The target was an archease from a Chloroflexota bacterium. Its binding site combined a helix face with neighbouring strands and loops, and the binder was a nanobody.

Target sequence: MNAEFEIMEHTADVGIIAYGDNLSELFANAAKGLFSLIAELDNIEEGMFRDMEVTAPDRESLLVTWLNELIYLFDTENIIFRKFDIVQLDEKHLKARSYGRKVNATKHEIKTGVKAATYHMLEIKKTNGYQARVVFDI

Starting nanobody sequence: EVQLVESGGGVVQPGGSLRLSCAASGFTLSSYIMYWYRQAAGIERELIATILRSGNTVYVDSVKGRFTISRDNSENTMYLQMNSLRAEDTGLYYCARHGPIGSDEAYWGQGTLVTVSS

In silico complex, binder last:
């Protein structure tokens, strides 16, 4: 795997294409792509973590739910996440430890407000590795 | 006991509107991500829309602009307003909440039938 994710522009919204050799890497890299839109990650220390457990009725809703729960934690707890250890992942369940730090407005650069991960043009596909396209509502 | 009860389905002409209800009991609806699914005969259930804990709503492309989720937290009820209905919208409509941690089973209602007939 050479790239974890790419930023892509759409008409009114911003998206990512995430890559992974397996689904756990794909979900982790999608989360990293999300937070690279939210904030500058280069100087974010991994001084804290949150253990997360997410369930959803199917894989596509699981990916979108995963990303939206991360947005929820950013919005409500002011944590910028930059590293994601996916410890368990199946079709309907995800367990992860997400690492980052509380926002410090004097130190951290917040870029784009992300309102939600959406189902617009959502695609998870497997060729040689896994790839997912996610469009965000800003 | 977690329970979801859909209502409001019926027969409507193409271009018409319906409002579905999903009454929740055994949990606070606004504390959970809630989903709408539909199922046409002989086809797997398909996701159509989600309301997030924040109240933000997201939709699949086939319904975006025509369907709107809302909720009334005082009534612990979620709604699906369906406008500009098409024949392909015919099916059994379910609301859902994700299941408990470690379970494969989501919580589903029994469904409410929407028939769009010309």
């Amino acid at each position: 795997m050479n790239a974890e994710f790419e930023i892509m522009e759409h008409t009114a919204d911003v998206g990512i294409i995430a890559y992974g050799d397996n689904l756990s890497e794909l979900f982790a890299n999608a989360a990293k792509g999300l937070f690279s839109l939210i904030a500058e990650l280069d100087n974010i220390e991994e001084g804290m973590f949150r253990d997360m457990e997410v369930t959803a009725p199917d894989r596509e809703s699981l990916l979108v739910t995963w990303l939206n729960e991360l947005i929820y934690l950013f919005d409500t707890e002011n944590i910028i996440f930059r590293k994601f250890d996916i410890v368990q992942l199946d079709e309907k369940h995800l367990k992860a430890r997400s690492y980052g730090r509380k926002v410090n407005a004097t130190k951290h650069e917040i870029k784009t407000g992300v309102k939600a991960a959406t189902y617009h043009m959502l695609e998870i596909k497997k060729t040689n590795g896994y790839q997912a396209r996610v469009v965000f509502d800003i | 006991e977690v329970q979801l009860v859909e209502s409001g389905g019926g027969v409507v002409q193409p271009g018409g509107s319906l409002r579905l209800s999903c009454a929740a009991s055994g949990f606070t609806l606004s504390s959970y991500i809630m989903y709408w699914y539909r199922q046409a005969a002989g086809i797997e259930r398909e996701l159509i829309a989600t309301i997030l804990r924040s109240g933000n709503t997201v939709y699949v492309d086939s319904v975006k602009g025509r369907f709107t989720i809302s909720r009334d937290n005082s009534e612990n009820t979620m709604y699906l307003q369906m406008n500009s209905l098409r024949a392909e919208d015919t099916g059994l409509y379910y609301c859902a909440r994700h299941g408990p941690i470690g379970s494969d089973e989501a919580y589903w209602g029994q469904g409410t039938l929407v028939t769009v007939s010309s």

All structures and binding effects described here were inferred by computation, not observed in experiments. Residues are numbered sequentially along each chain, without an antibody numbering scheme.

At the start, the nanobody's CDR2 and adjacent framework gathered around target Y119, while CDR2 also reached N68, E69 and Y72 on the target helix. CDR1 lay against that helix and target P57, and CDR3 ran beside the strand carrying target E53 and T55. Each mutant was made from, and compared with, the best nanobody so far, called the parent.

The first mutant carried H98->F in CDR3, where the histidine had rested against target T55 and hydrogen-bonded to it. Predicted affinity fell sharply, and the parent was kept. No reliable binding arrangement emerged. Phenylalanine cannot make the histidine's hydrogen bond, which may have helped position CDR3 in this parent.

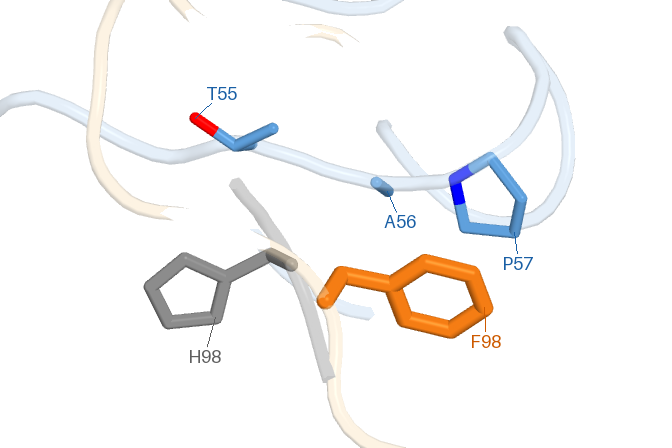
H98->F is shown near target T55, A56 and P57, with the old side chain gray, the new one orange and target residues blue. Dashes in these pictures mark polar contacts in a single prediction; only those that persist from model to model count as bonds in the text.

Y35->W in CDR1 was combined with I101->F in CDR3. The tyrosine had touched target P57 and hydrogen-bonded to T65, while the isoleucine had touched target E53. The calculation favored this mutant, which became the parent. W35 lay against target A56 and P57 and hydrogen-bonded to Y119, and F101 spread across target E53, V54, Q88, H93, L94 and K95. The backbone of binder G102 gained a hydrogen bond to target H93, binder H98 and G99 lost theirs to T55, and binder D104 no longer sat near the like-charged target D90. The larger rings probably covered the surface better, though neither could be credited separately.

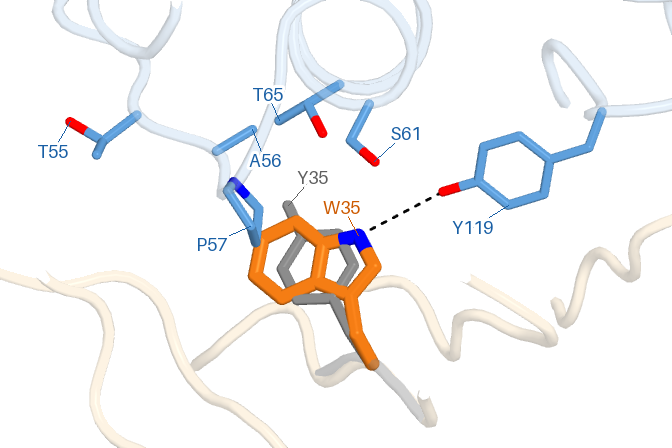
Y35->W is shown among target A56, P57, T65 and Y119.

Next came W35->L with H98->L. The tryptophan had contacted target A56, P57 and Y119, and the histidine had still leaned on target T55. The pair was strongly disfavored by the calculation and was dropped. L35 made no lasting contact, L98 only grazed target T55, A56 and P57, and binder D104 lost a backbone hydrogen bond to target K92. Leucine seemed too small to stand in for these rings.

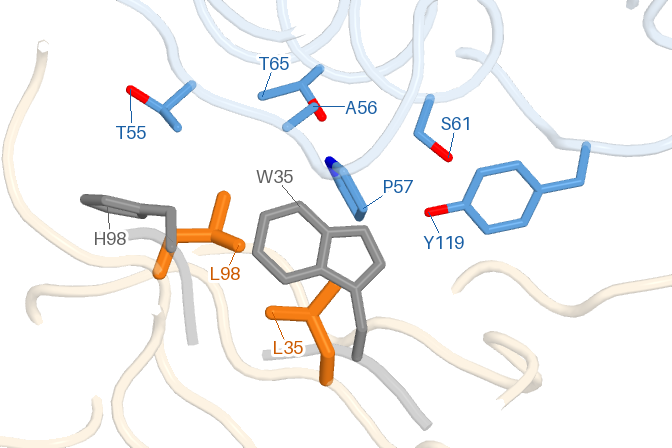
W35->L and H98->L appear beside target T55, A56, P57 and Y119.

V58->N changed a CDR2 valine that had sat against target T118 and Y119. Predicted affinity fell steeply, so valine stayed. The complex could not be modelled with confidence. Asparagine is similar in size but polar, and burying its amide against a tyrosine ring would plausibly cost favorable interactions with water.

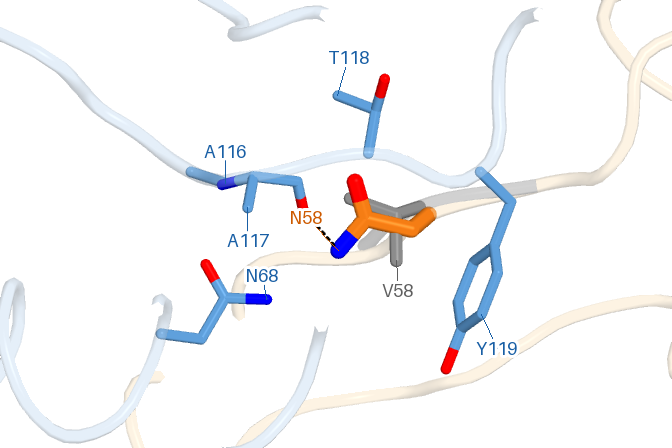
V58->N is shown with target A117, T118 and Y119.

L52->V and V58->A shortened CDR2 side chains that had touched target N68 and the T118/Y119 pair, respectively. Together they were expected to reduce affinity greatly, and neither was kept. The mutant had no dependable placement on the target. Removing nonpolar bulk may have left gaps beneath CDR2, but the cost of each replacement remained unknown.

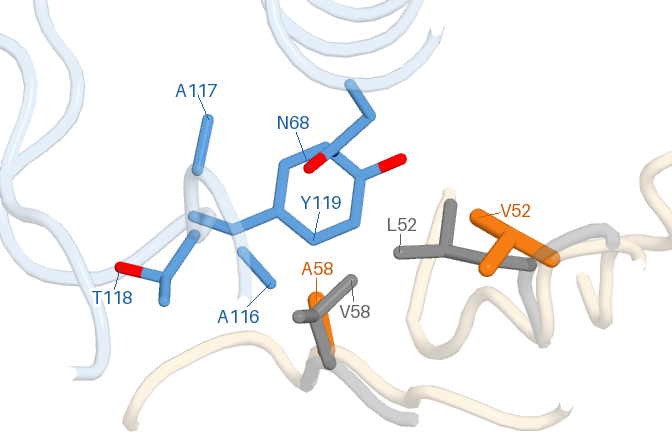
V58->A and L52->V are overlaid on the parent's pose near target N68, T118 and Y119.

Another mutant paired V58->K with D104->Q in CDR3. The valine had contacted target T118 and Y119, and the aspartate's backbone had hydrogen-bonded to target K92. The calculation heavily disfavored the pair, leaving the parent unchanged, and yielded no convincing complex. Glutamine can offer the same backbone bond, so the long, charged lysine at a nonpolar contact was the likelier, though unproven, cause.

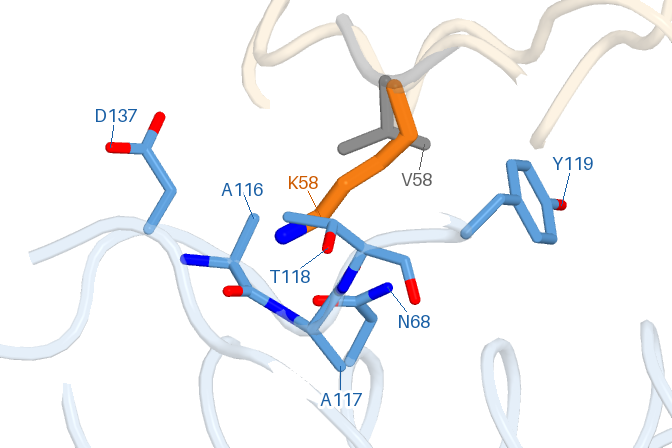
V58->K is overlaid on the parent's pose beside target T118, Y119 and D137.

W35->I was then made together with R53->L in CDR2. The tryptophan had met target A56, P57 and Y119, while the arginine had formed a salt bridge with target E69 and lain against Y72. Predicted affinity fell far below the parent's, and both were discarded. The binding geometry was left uncertain. Losing the broad ring, the charge pair or both could have been responsible.

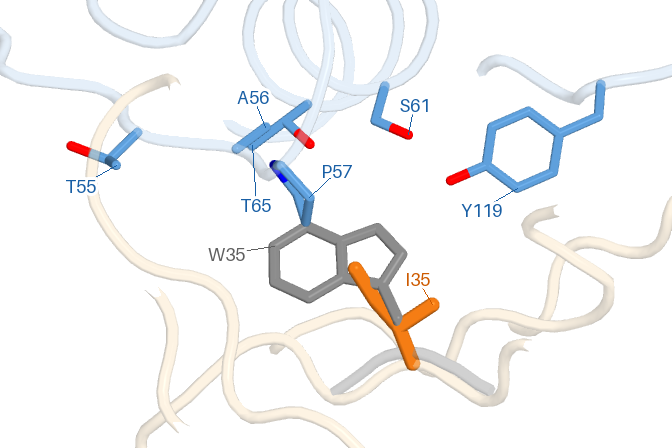
W35->I is superimposed on the parent's pose near target A56, P57 and Y119.

L52->H replaced the leucine resting on target N68. It was expected to reduce affinity, and leucine was retained. H52 hydrogen-bonded to target E69 and touched Y72, which binder S54 also reached. These additions apparently did not repay the lost N68 contact or the cost of partly burying a polar ring. A new hydrogen bond need not be a net gain, because it replaces bonds to water.

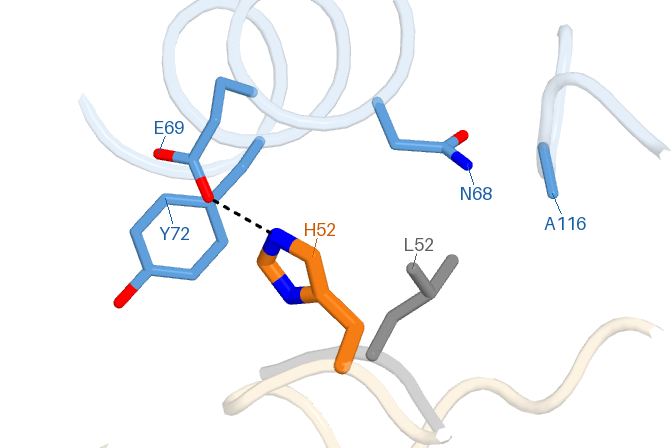
L52->H is shown facing target N68, E69 and Y72.

D104->Y altered the CDR3 residue whose backbone had bonded to target K92. Predicted affinity was essentially unchanged, and the parent stayed. Y104 hydrogen-bonded to target Q88 and lay against H93, and binder W108 touched target P57. However, binder F101 lost contact with Q88 and binder G102 lost its bond to H93, suggesting a roughly even trade.

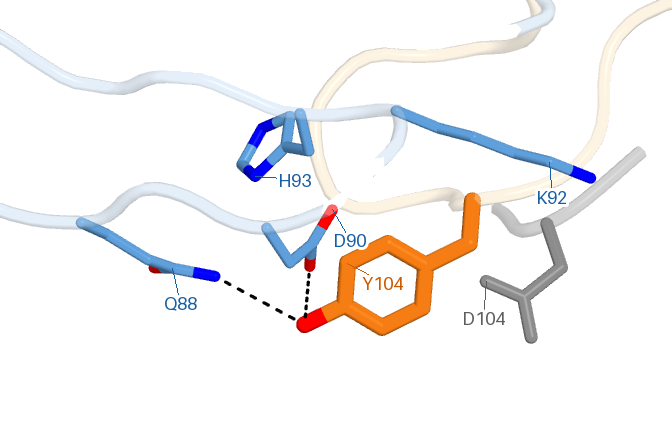
D104->Y appears with target Q88, D90, K92 and H93.

The next mutant joined L52->H to F101->L. The leucine had touched target N68, and the phenylalanine had covered the target strands around E53, Q88 and H93. This combination was strongly disfavored by the calculation and set aside. No trustworthy bound structure was found. Since L52->H alone had been less damaging, removing the aromatic ring probably added to the loss.

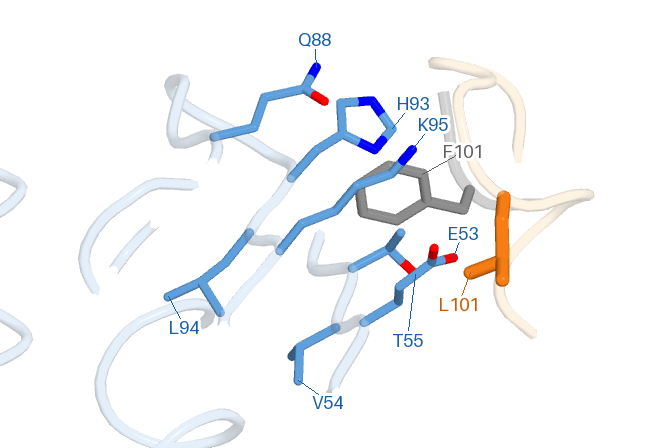
F101->L is shown over target E53, V54, Q88, H93, L94 and K95.

L29->I in CDR1 was tried with H98->F. The leucine had made no persistent target contact, and the histidine had touched target T55. Predicted affinity rose, and both replacements entered the parent. I29 likewise lacked a stable contact, whereas F98 settled against target P57 and binder W35 reached target S61. Binder Y37 lost its contact with target P57, F101 with Q88, and G102 its bond to H93.

The contrast with H98->F in the starting design suggested that context mattered. By now H98 had already lost its hydrogen bond to T55, so phenylalanine may have sacrificed less. An indirect contribution from I29 could not be excluded.

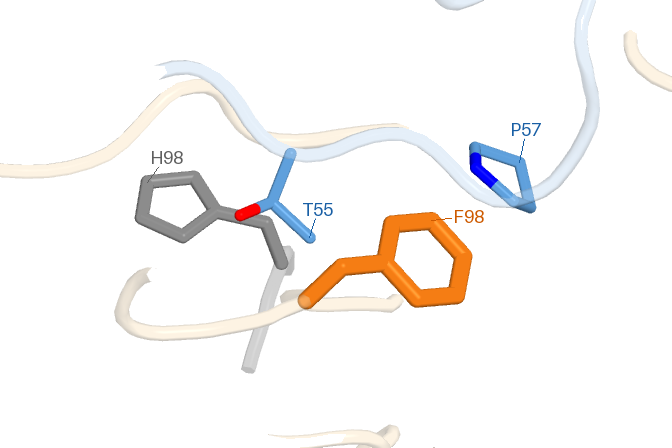
H98->F is shown next to target T55 and P57.

W35->I was next paired with T50->V in CDR2. In this parent the tryptophan had lain against target A56, P57 and S61, and the threonine had both touched and hydrogen-bonded to target Y119. A large fall in predicted affinity ruled the pair out. I35 had no regular contact, and V50 still touched Y119 but lacked a hydroxyl to bond with it. Either loss could have outweighed a new contact between binder F98 and target A56.

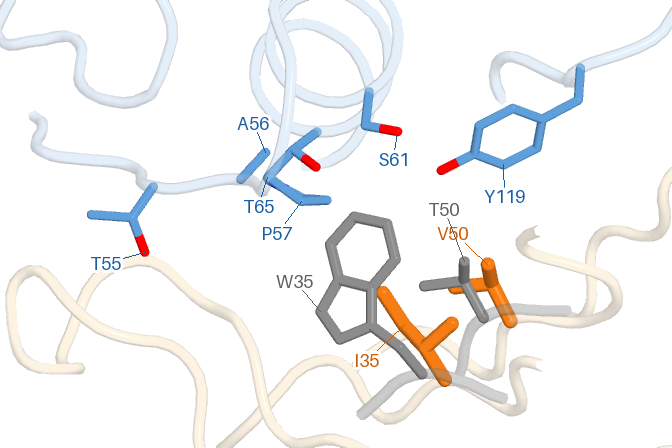
W35->I and T50->V appear among target A56, P57, S61 and Y119.

W35->Q, on its own, exchanged the ring covering target A56, P57 and S61 for an amide. The calculation strongly disfavored it, and tryptophan remained. The nanobody could not be placed with any certainty. A flexible polar chain was probably a poor substitute for a rigid, largely nonpolar surface.

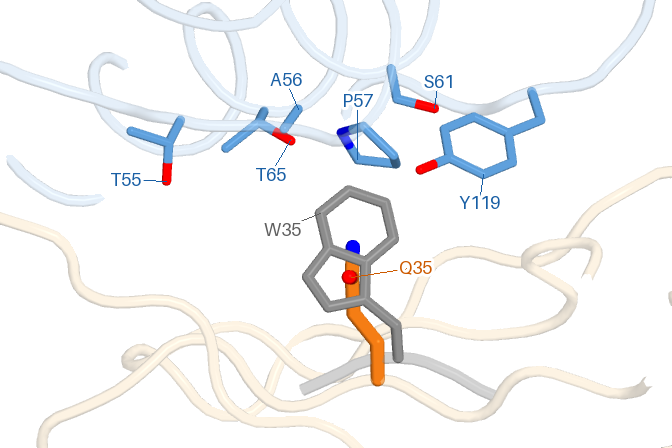
W35->Q is shown near target A56, P57 and S61.

W35->Y restored the starting residue where tryptophan had contacted target A56, P57 and S61. It was expected to reduce affinity substantially and was not adopted. Y35 kept only the P57 contact, although the backbone of binder F101 gained a hydrogen bond to target T55. This reversion isolated the value of W35 in this parent and suggested that ring size mattered beyond aromatic character.

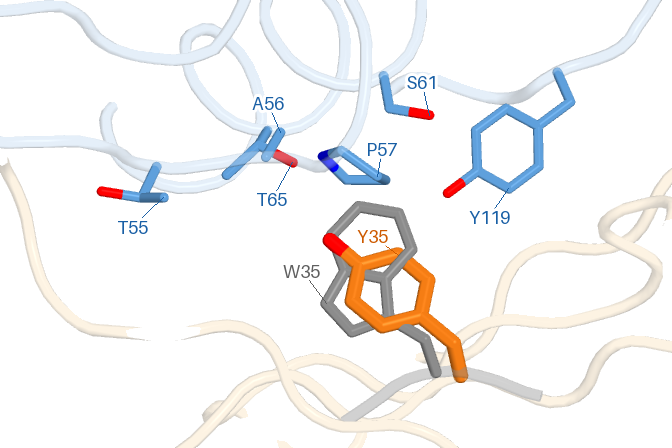
W35->Y is drawn with target T55, A56, P57 and S61.

P100->D and F101->L changed adjacent CDR3 residues. The proline had only brushed target T55, while the phenylalanine had rested on target E53, H93, L94 and K95. Predicted affinity fell, and the parent was retained. D100 skimmed target T55 and H93, and L101 held on to E53 alone. Reduced coverage of the strands was a likely cause, although trading a rigid proline for a charged residue may also have mattered.

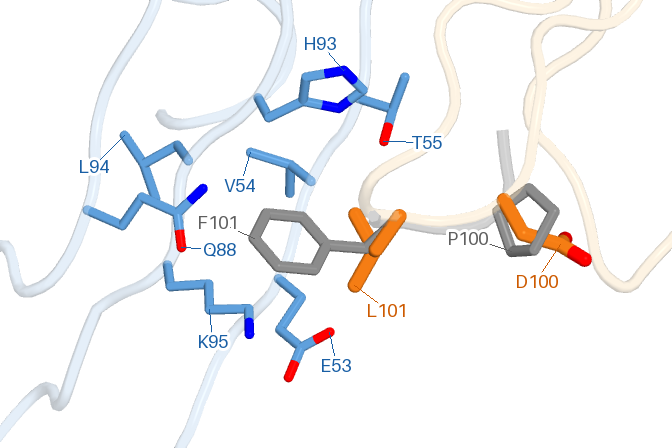
F101->L and P100->D are shown beside target E53, T55, H93, L94 and K95.

V58->I added a carbon to the side chain lying against target T118 and Y119. It was expected to enhance affinity and was carried forward. I58 touched the same target residues, so no new partner explained the gain. Isoleucine probably filled the space more completely while preserving valine's branched, nonpolar character.

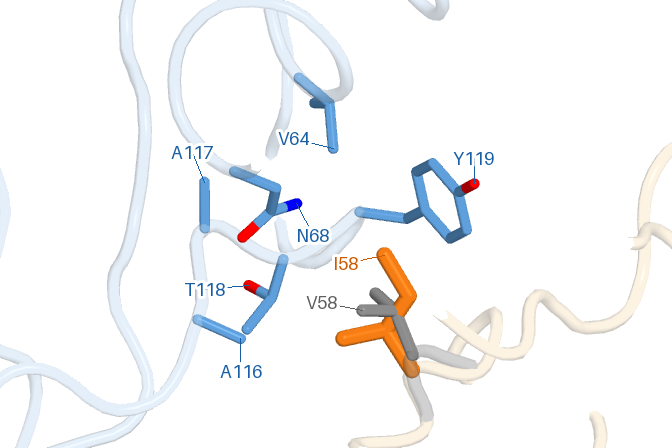
V58->I appears with target V64, N68, T118 and Y119.

I33->V trimmed a CDR1 residue that had made only glancing contact with target T65 and E69. The calculation was about neutral, so isoleucine stayed. V33 grazed the same residues, while binder R53 lost contact with target Y72 and binder N56 lost a hydrogen bond to the backbone of target K115. Position 33 seemed peripheral, though the contacts did not explain why those other losses mattered so little.

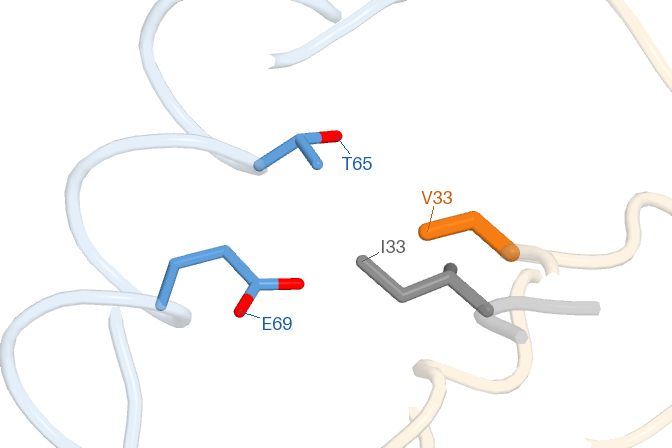
I33->V is shown opposite target T65 and E69.

The best design overall carried L29->I, Y35->W, V58->I, H98->F and I101->F, and the calculation favored it over the start by a wide margin.

Final nanobody sequence: EVQLVESGGGVVQPGGSLRLSCAASGFTISSYIMWWYRQAAGIERELIATILRSGNTIYVDSVKGRFTISRDNSENTMYLQMNSLRAEDTGLYYCARFGPFGSDEAYWGQGTLVTVSS

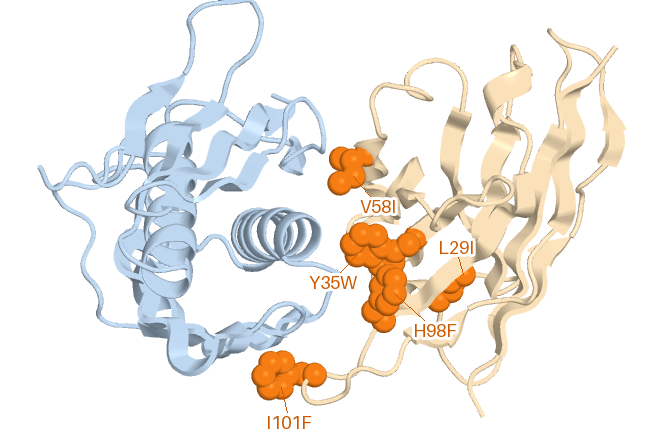
The whole final complex is shown with the target pale blue, the binder pale orange and side chains that differ from the start as orange spheres.

Against this target, the predictions favored broad aromatic side chains at binder positions 35 and 101: tryptophan against target P57 and S61, and phenylalanine across target E53, H93, L94 and K95. Binder F98 also met P57, but was favored only in the company of I29, W35 and F101. Target T118 and Y119 were best served by a branched, nonpolar residue at position 58, with isoleucine ahead of valine. The favored design also kept binder L52 on target N68, the hydrogen bond from binder T50 to target Y119, and the salt bridge from binder R53 to target E69, although T50 and R53 were never replaced alone. Framework residues L47 and V60 against target Y119, and D61 against target H120, went untested.

The predictions argued against smaller residues at position 35, asparagine at 58 and histidine at 52. Mutants containing alanine or lysine at 58, or leucine at 101, were also disfavored, always alongside another replacement. The changes tried at 33 and 104 made little difference. Overall, the calculation appeared to reward close nonpolar and aromatic packing more consistently than added hydrogen bonds.